User: The target is a DNA-binding CsgD family transcriptional regulator from Pseudonocardiaceae.

Target sequence: MTDTYVVLAKRWKRGWELHVEGVGVTQANTLSKAEAVAREYIAFALDLEDENSFEVDVVPQLDAKLAEQVRSARADVRDAERRQREAAAKQREVAKKLGTSGLSGREIAAVLGLTPQRVSQLIGGSARK

Starting minibinder: SEAKTIIFDLMDALMAERRRIKRSERRNAGDDERIAELDGQINVLREKMDELEELLAAVEAAQ

Predicted starting complex, target first:
Amino acid sequence: MTDTYVVLAKRWKRGWELHVEGVGVTQANTLSKAEAVAREYIAFALDLEDENSFEVDVVPQLDAKLAEQVRSARADVRDAERRQREAAAKQREVAKKLGTSGLSGREIAAVLGLTPQRVSQLIGGSARK
Amino acid sequence: SEAKTIIFDLMDALMAERRRIKRSERRNAGDDERIAELDGQINVLREKMDELEELLAAVEAAQ
């Protein structure tokens, strides 16, 4: 069974304080470096020769209000992206139905308020990967 | 907060030197002795950081 050490990363003026219960406190300049710094520190503090013999789980600490704001902002971005994908799918579906009904690409563009080039992309296949 | 900065800076420097020695392909008795010195110095800084954290917690609790 591999031990896991939870590291609470607390923001401070020069980076992130890394609080490891039962081990101590160190710091990293950026959150992206926190795991590596903590791993070395834990191995040192516990006199372990293999830094890879245990797992490190870095958990950023934010106050409740800020954490809620971050979660809300992220959710809003994801929802906007989903709605945009759905709208594009609806445009494609309608453009294909109009084409099957006999409308030219220019007529489809006029109906949907799009350029003929954009209609060609919608009907001709994926716009982009 | 200046005390934290000083302790973290010193600890970072000592850990970096320790890391350099440990990543060497060849280690001798002099290198082992130097690591022991670094370990002692790092542990003193860990103790000072623990004391600082206890002091800050006590001040916060008194609020």
């Amino acid at each position: 069974m591999t031990d896991t050490y939870v590291v609470l990363a607390k923001r401070w003026k020069r980076g992130w304080e890394l609080h490891v219960e039962g081990v101590g406190v160190t710091q990293a300049n950026t959150l992206s470096k926190a795991e590596a710094v903590a791993r070395e520190y834990i191995a040192f503090a516990l006199d372990l020769e293999d830094e890879n013999s245990f797992e490190v789980d870095v958990v950023p600490q934010l106050d409740a209000k800020l954490a809620e704001q971050v979660r809300s902002a992220r959710a809003d971005v994801r929802d906007a992206e989903r709605r945009q994908r759905e709208a594009a799918a609806k445009q494609r579906e309608v453009a294909k139905k109009l084409g099957t009904s006999g409308l030219s690409g220019r007529e489809i563009a006029a109906v949907l308020g799009l350029t003929p080039q954009r209609v060609s992309q919608l009907i001709g296949g994926s716009a982009r990967k | 907060s200046e005390a934290k900065t000083i302790i973290f800076d010193l600890m970072d420097a000592l850990m970096a030197e320790r890391r350099r020695i440990k990543r060497s392909e060849r280690r001798n008795a002099g290198d082992d002795e130097r690591i022991a010195e670094l370990d002692g110095q790092i542990n003193v800084l860990r103790e000072k950081m623990d004391e600082l954290e206890e002091l800050l917690a006590a001040v916060e609790a008194a609020q």

All structures here are computed, so every effect on binding is a prediction, not a measurement.

Would the binder mutant R18->Y + L56->F bind less well than the starting design?

Model: Yes, it is predicted to bind less well. Binder Y18 lies against target F44, as the arginine does, and position 56 makes no lasting contact as either leucine or phenylalanine. Binder R19 even adds packing against target E40, so the contacts don't explain the decline. The starting sequence remains the working design.

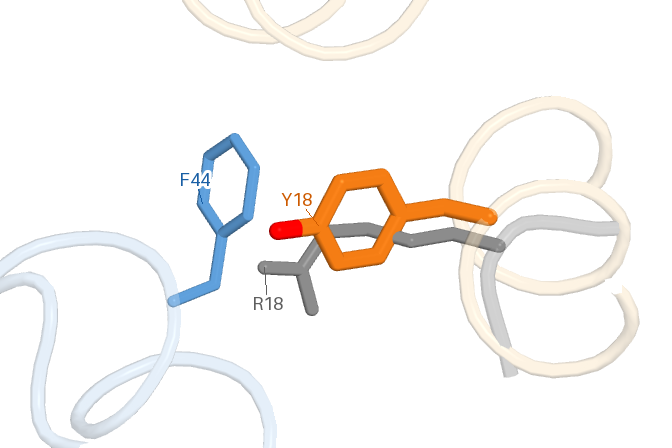
R18->Y beside target F44, with the old side chain in gray, the new one in orange and the target in blue. Only one of the repeated predictions is pictured each time, with dashes for its possible hydrogen bonds; only those that persist from model to model count as bonds in the text.

User: Tell me plainly whether F8->G + R46->W helps or harms binding.

Model: It harms predicted binding badly, leaving no reliable bound arrangement. In the working design, binder F8 nestles among target W12, E17, V25, T26 and Q27, while binder R46 hydrogen-bonds to target Y41 and the V23 backbone. Glycine removes the ring and tryptophan cannot copy arginine's bonding geometry, so either could be responsible.

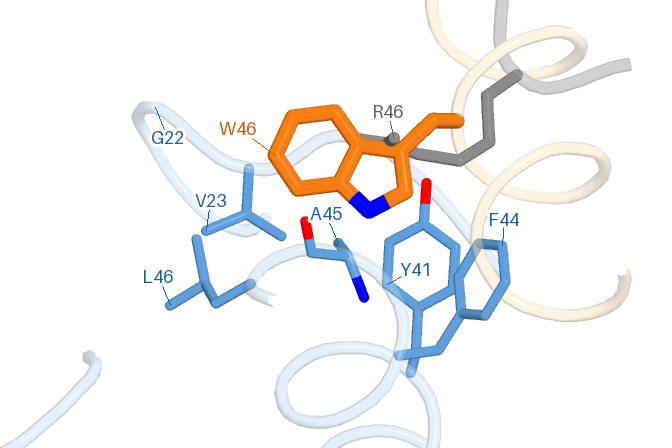
R46->W overlaid on the earlier pose, with target G22, V23, Y41, F44, A45 and L46.

User: Does D39->H + I42->L + R46->D + M49->Q strengthen binding?

Model: No, predicted binding gets much weaker, and the binder cannot be placed with confidence. Binder D39, I42 and R46 originally gather around target F44, while binder M49 grazes target V25. A short, acidic aspartate probably cannot replace R46's hydrogen bonds, though its effect isn't isolated.

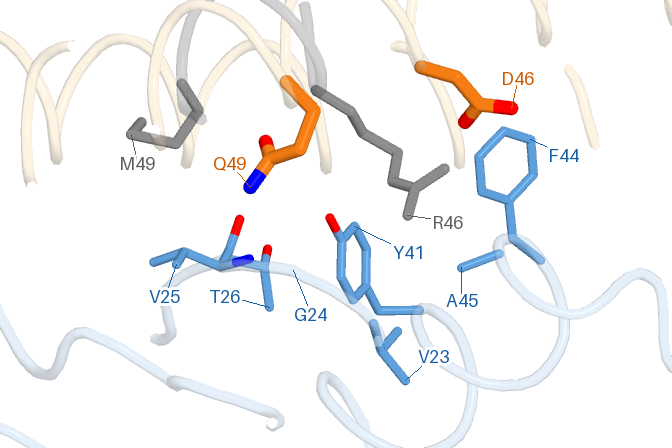
R46->D + M49->Q overlaid on the earlier pose, with target V23 to T26, Y41, F44 and A45.

User: Describe the change in predicted affinity from R18->Y + N43->D + E53->Q + E54->V.

Model: Predicted affinity falls sharply. Binder Y18 still meets target F44, but binder positions 39, 43 and 46 all lose that ring, and R46 also leaves target A45. Binder Q53 rests on target H19 instead of V25, and position 54 stays out of contact. Thinner packing around F44 is a plausible cause.

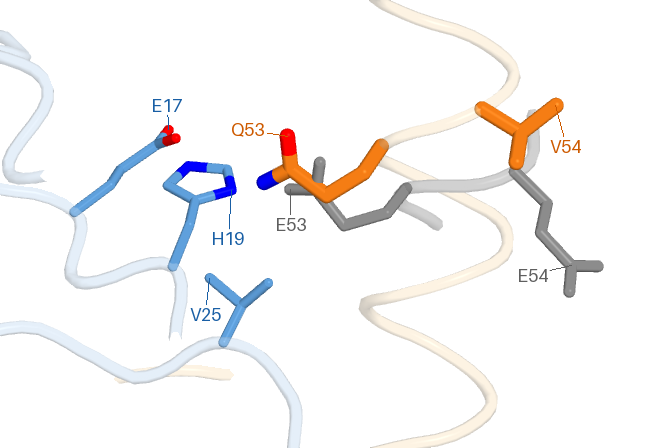
E53->Q + E54->V, shown with target E17, H19 and V25.

User: Claim: K4->R + D39->N + N43->D + R46->L gives a better binder than the working design. Agree or disagree?

Model: Disagree; it is expected to bind far worse, and no dependable complex emerges. The mutations alter binder K4, which forms a salt bridge with target E17, and three binder residues touching target F44. Leucine's side chain cannot supply R46's hydrogen bonds, which may be part of the problem.

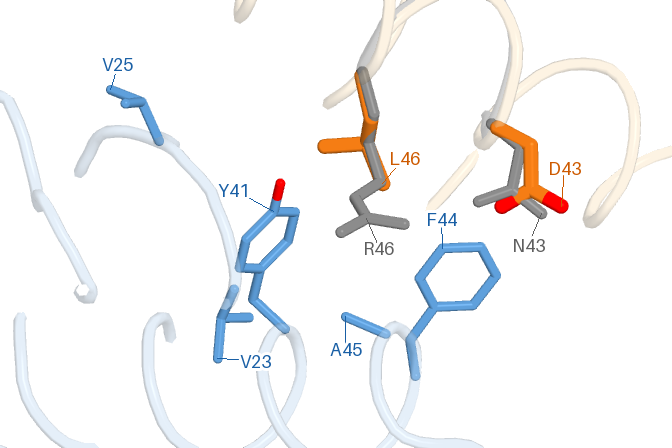
R46->L + N43->D overlaid on the earlier pose, with target V23, V25, Y41, F44 and A45.

User: True or false: S1->R + R18->E + M49->I + D50->E makes the binder weaker.

Model: True, it is predicted to be much weaker, with no trustworthy placement. Beforehand, binder S1 has no stable contact, and binder M49 and D50 only brush target V25 and G24. Binder R18 leans on target F44, near acidic target E40, so reversing its charge could be unfavorable.

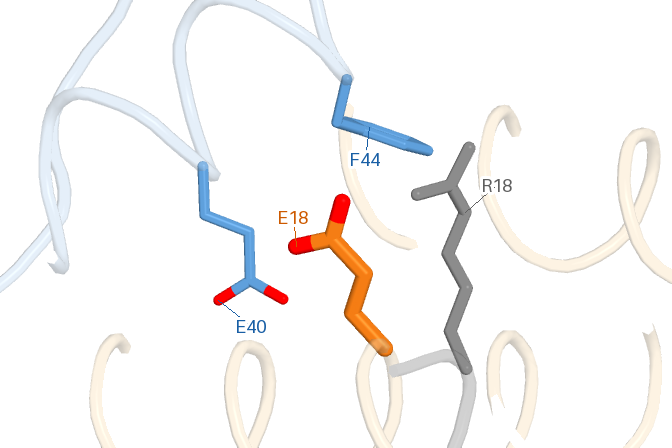
R18->E overlaid on the earlier pose, with target E40 and F44.

User: Would R18->I + D50->N bind less well than the working design?

Model: Yes, far less well in the prediction, and its position on the target is uncertain. Branched isoleucine may not reach target F44 as binder R18 does. Binder D50 only skims target G24, but a cost from changing it can't be excluded.

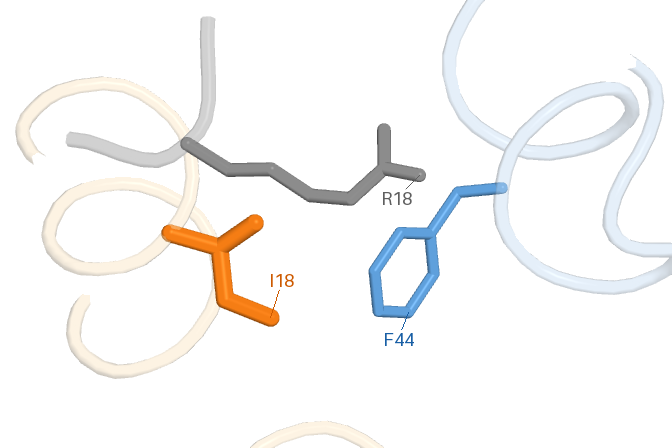
R18->I, shown with target F44.

User: Does F8->M + R19->A help or harm binding?

Model: It greatly harms modelled binding, and no convincing complex remains. Methionine replaces the flat binder ring beside target W12 with a flexible chain, while alanine removes binder R19's salt bridge to target E40. Two separate contact sites change at once, so their shares are unclear.

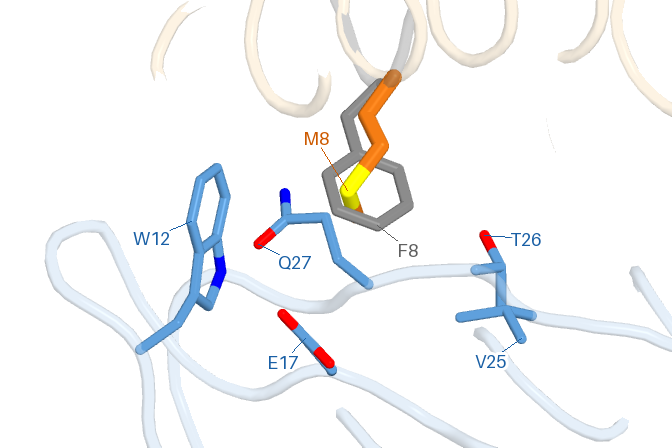
F8->M overlaid on the earlier pose, with target W12, E17, V25, T26 and Q27.

User: Does F8->M + R18->D + R46->K + D50->P strengthen binding?

Model: No, computed binding is far weaker, without a reliable pose to inspect. The binder gives up its ring beside target W12 and both arginines that touch target F44. Proline lacks the backbone hydrogen that helices rely on, so it may also distort the binder's second helix.

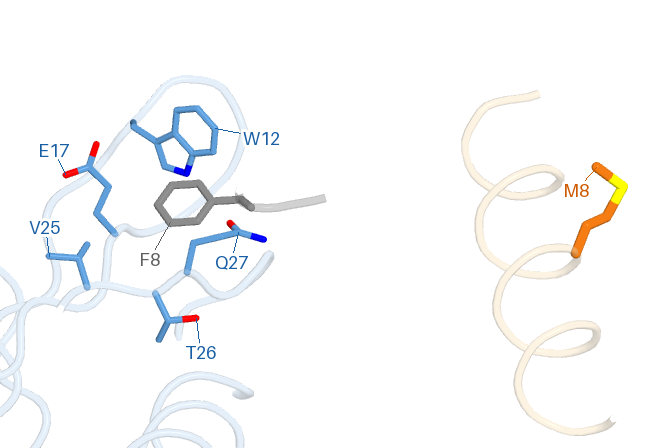
F8->M superimposed on the earlier pose, among target W12, E17 and V25 to Q27.

User: How does predicted affinity change with S1->F + F8->Y + M11->Q + R46->K?

Model: Predicted affinity falls. Binder Y8 gains a hydrogen bond to target E17 but loses target V25. Binder K46 keeps the bond to the target V23 backbone, yet drops the bond to Y41 and the packing against F44. Binder R18 leaves that ring too, and binder F1 and Q11 make only glancing contacts. Lysine seems an incomplete substitute for arginine, though the other mutations may contribute.

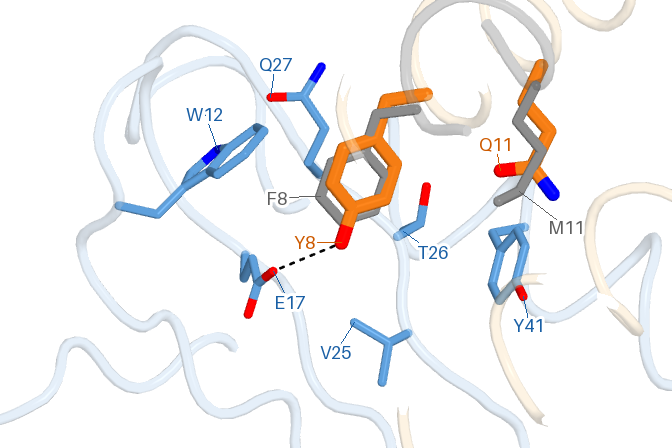
F8->Y + M11->Q, shown with target W12, E17, V25 to Q27 and Y41.

User: Claim: I42->V + E53->L improves on the working design. Agree or disagree?

Model: Disagree; predicted binding is about equal, and the mutant isn't kept. Binder V42 still touches target F44, although binder R46 no longer does. Binder L53 retains contact with target V25 and removes a negative charge near target E17. These effects may be small, or they may cancel.

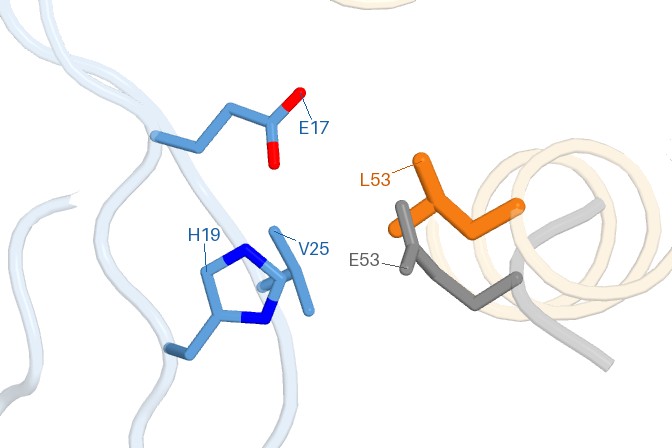
E53->L, shown with target E17, H19 and V25.

User: True or false: D39->S + E53->Q weakens binding.

Model: False, it is predicted to strengthen binding, and this becomes the working design. Binder S39 keeps the contact with target F44, and binder Q53 stays against target V25 without putting a like charge beside target E17. Relief of repulsion may help, but L53 also removes that charge, and Q53 appears in an earlier, much poorer mutant. The accompanying mutations therefore seem to matter.

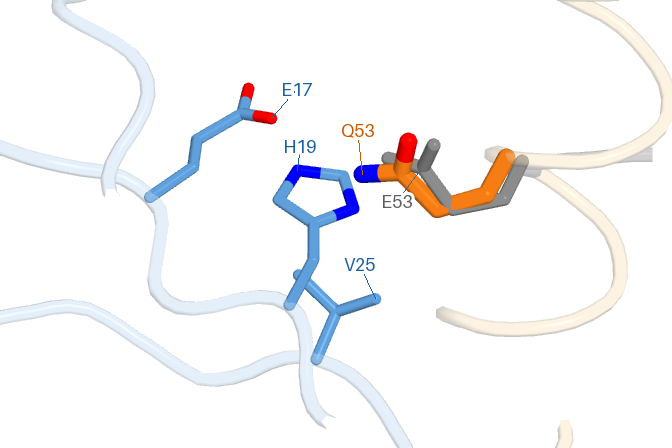
E53->Q, shown with target E17, H19 and V25.

User: Would T5->V + R34->L + E54->V + L56->F bind less well than this new working design?

Model: No, it is predicted to bind better, and all four mutations are carried forward. Binder V5 touches target W12 as well as R14, whereas the threonine reaches only R14 in the preceding design. Binder F56 settles against target H19 and V25, where leucine makes no lasting contact. Positions 34 and 54 stay off the interface.

The pose also shifts. Binder R18 gains a salt bridge to target E51, and binder R19 and L45 pack against target E40 and F44, respectively. In exchange, binder M11 leaves target Y41, and binder S39 and N43 leave F44. Since F56 finds no partner in the first mutant, its contribution probably depends on this setting.

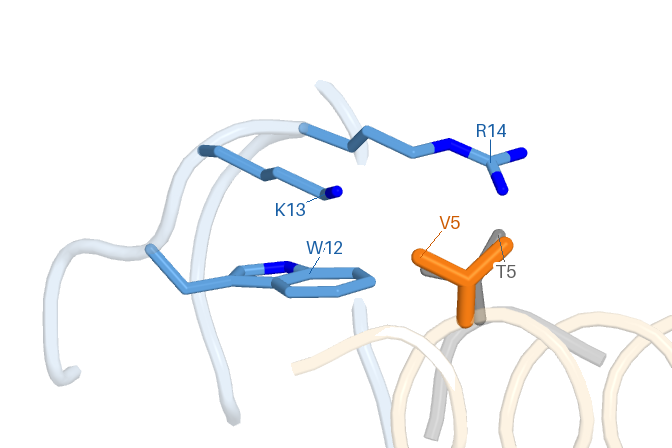
T5->V, shown with target W12, K13 and R14.

User: Tell me plainly whether K4->S + R18->L + Q53->F + F56->V helps or harms.

Model: It severely harms predicted binding, leaving the binder without a credible placement. Binder K4 and R18 can no longer form salt bridges with target E17 and E51. In the working design, binder Q53 now hydrogen-bonds to target Y41 and the V25 backbone, which phenylalanine's side chain cannot do. Binder V56 also offers less surface to target H19 and V25. Any of these could contribute.

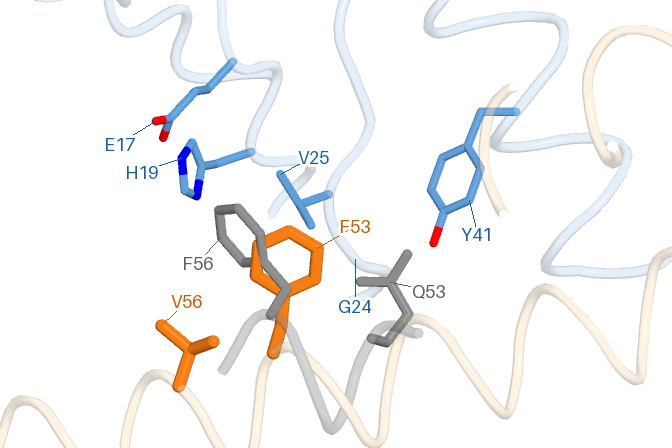
Q53->F + F56->V overlaid on the earlier pose, with target E17, H19, G24, V25 and Y41.

User: Does R19->E + M49->V + Q53->M + F56->W strengthen binding?

Model: No, it is expected to get much weaker. Binder E19 puts a like charge beside target E40 in place of a salt bridge. Binder V49 keeps target F44 but loses Y41, and binder M53 touches target V25 without glutamine's hydrogen bonds. The bond from binder D12 to target Q27 also disappears. Binder W56 preserves the old ring's contacts and M11 gains packing, which apparently can't offset the polar losses.

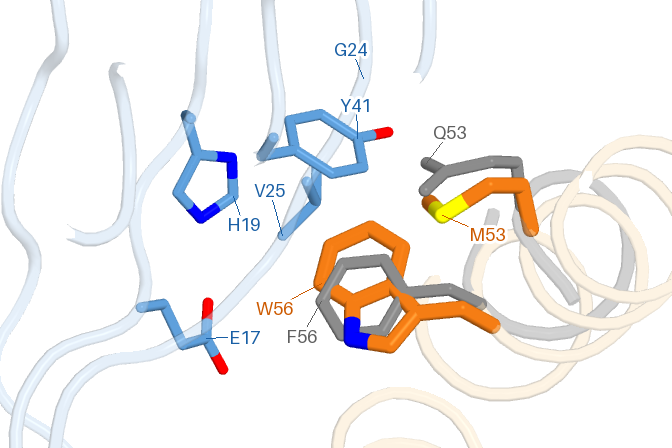
Q53->M + F56->W, shown with target E17, H19, G24, V25 and Y41.

User: Describe what K4->I + V5->D + M15->Y + R18->W does to predicted affinity.

Model: Predicted affinity drops steeply, and the bound arrangement is unresolved. The mutations remove the binder's charged partners for target E17 and E51 and put an acid where binder V5 meets target W12. Bulky rings at binder positions 15 and 18 might also crowd target F44.

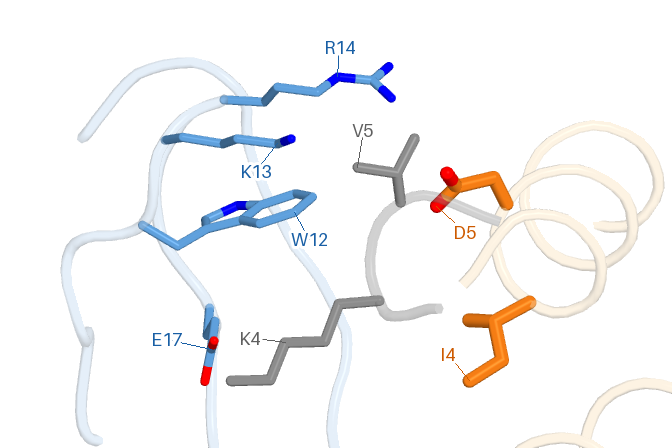
V5->D + K4->I overlaid on the earlier pose, with target W12, K13, R14 and E17.

User: Claim: V5->Q + Q53->F binds better than the working design. Agree or disagree?

Model: Disagree; modelled binding is far worse. Binder Q5 still lies against target W12 and R14. Binder F53 packs against target E17, H19 and V25 but forfeits the hydrogen bonds to Y41 and the V25 backbone. Elsewhere, binder R18 loses target E51, and target F44 loses binder L45's packing and R46's backbone bond. Binder M11, S39 and N43 regain older contacts, suggesting a drift toward the earlier arrangement.

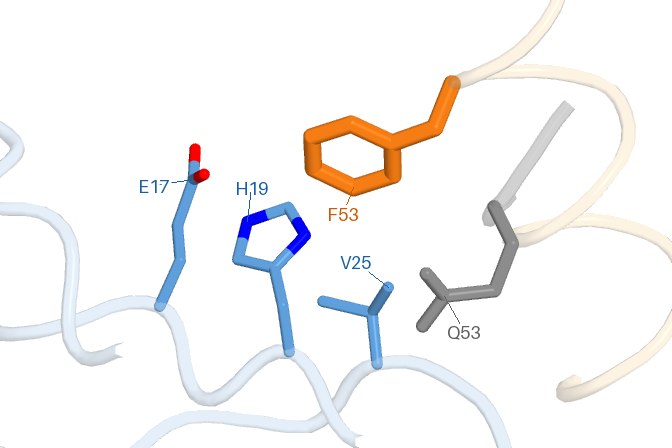
Q53->F with target E17, H19 and V25, the old binder overlaid on the new pose.

User: True or false: D12->Y + I42->Q makes the binder weaker.

Model: False; predicted binding barely shifts, and the working design stays. Binder Y12 loses aspartate's hydrogen bond to target Q27, and binder Q42 only grazes target F44, where isoleucine packs against it. Neither contact appears essential in this setting.

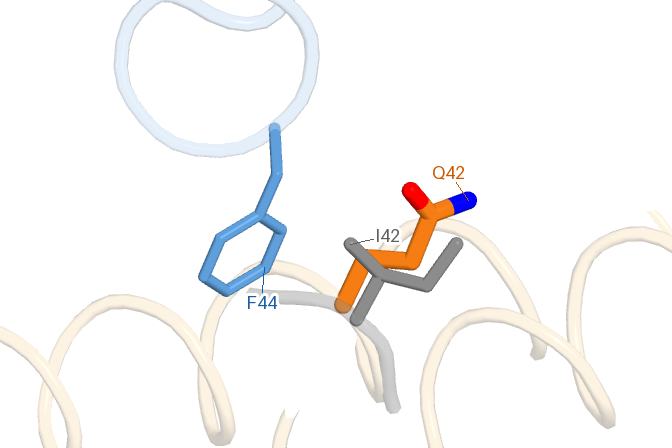
I42->Q, shown with target F44.

User: Would F8->H + M49->L bind less well than the working design?

Model: No, it is predicted to bind about as well, and it isn't adopted. Binder H8 keeps most of phenylalanine's neighbors, losing target V25 but hydrogen-bonding to E17. Binder L49 holds target Y41 and F44 and adds A45. Nearby gains and losses may balance: binder L14 reaches target F44, binder F56 trades target H19 for E17, and binder K4 and Q53 lose packing against target W12 and G24.

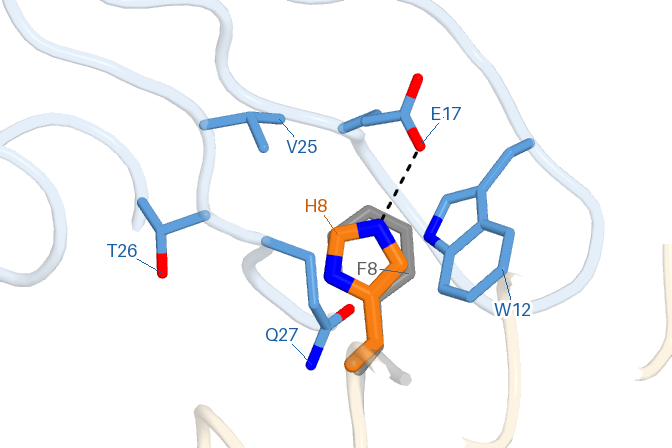
F8->H, shown with target W12, E17, V25, T26 and Q27.

User: Which design is best overall?

Model: The one carrying T5->V + R34->L + D39->S + E53->Q + E54->V + L56->F. It is predicted to bind far better than the start, with a confidently modelled interface.

Final sequence: SEAKVIIFDLMDALMAERRRIKRSERRNAGDDELIAELSGQINVLREKMDELQVLFAAVEAAQ

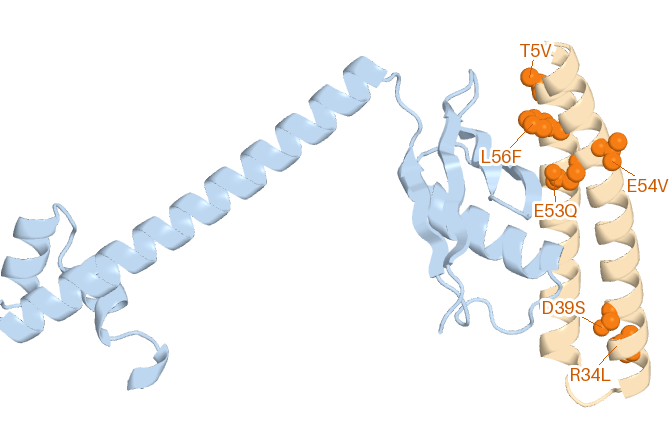
The final complex, with the target in pale blue, the binder in pale orange and side chains that differ from the start as orange spheres.

User: What does this target want from a binder?

Model: The predictions favor covering two patches, though each mutant combines changes, so preferences at single positions are inferences. Along the target's strands and W12 loop, they favor a ring at binder position 8, with valine at 5 and phenylalanine at 56 extending the packing. Around target F44, they favor the nonpolar surfaces of binder M15, L45 and M49, together with the long arginines at 18 and 46. Every mutant replacing either arginine fares worse.

They also favor matched polar partners. Binder K4, R18, R19 and R46 pair with target E17, E51, E40 and D47, respectively, and binder D9 pairs with target R14. Binder position 53 suits a neutral amide that can hydrogen-bond to target Y41 and the V25 backbone. Binder positions 12 and 42 look more forgiving, and H8 with L49 is tolerated.

The predictions argue against removing the ring at binder position 8, stripping or reversing the positive charges that face the target's acids, and trading Q53's hydrogen bonds for hydrophobic bulk.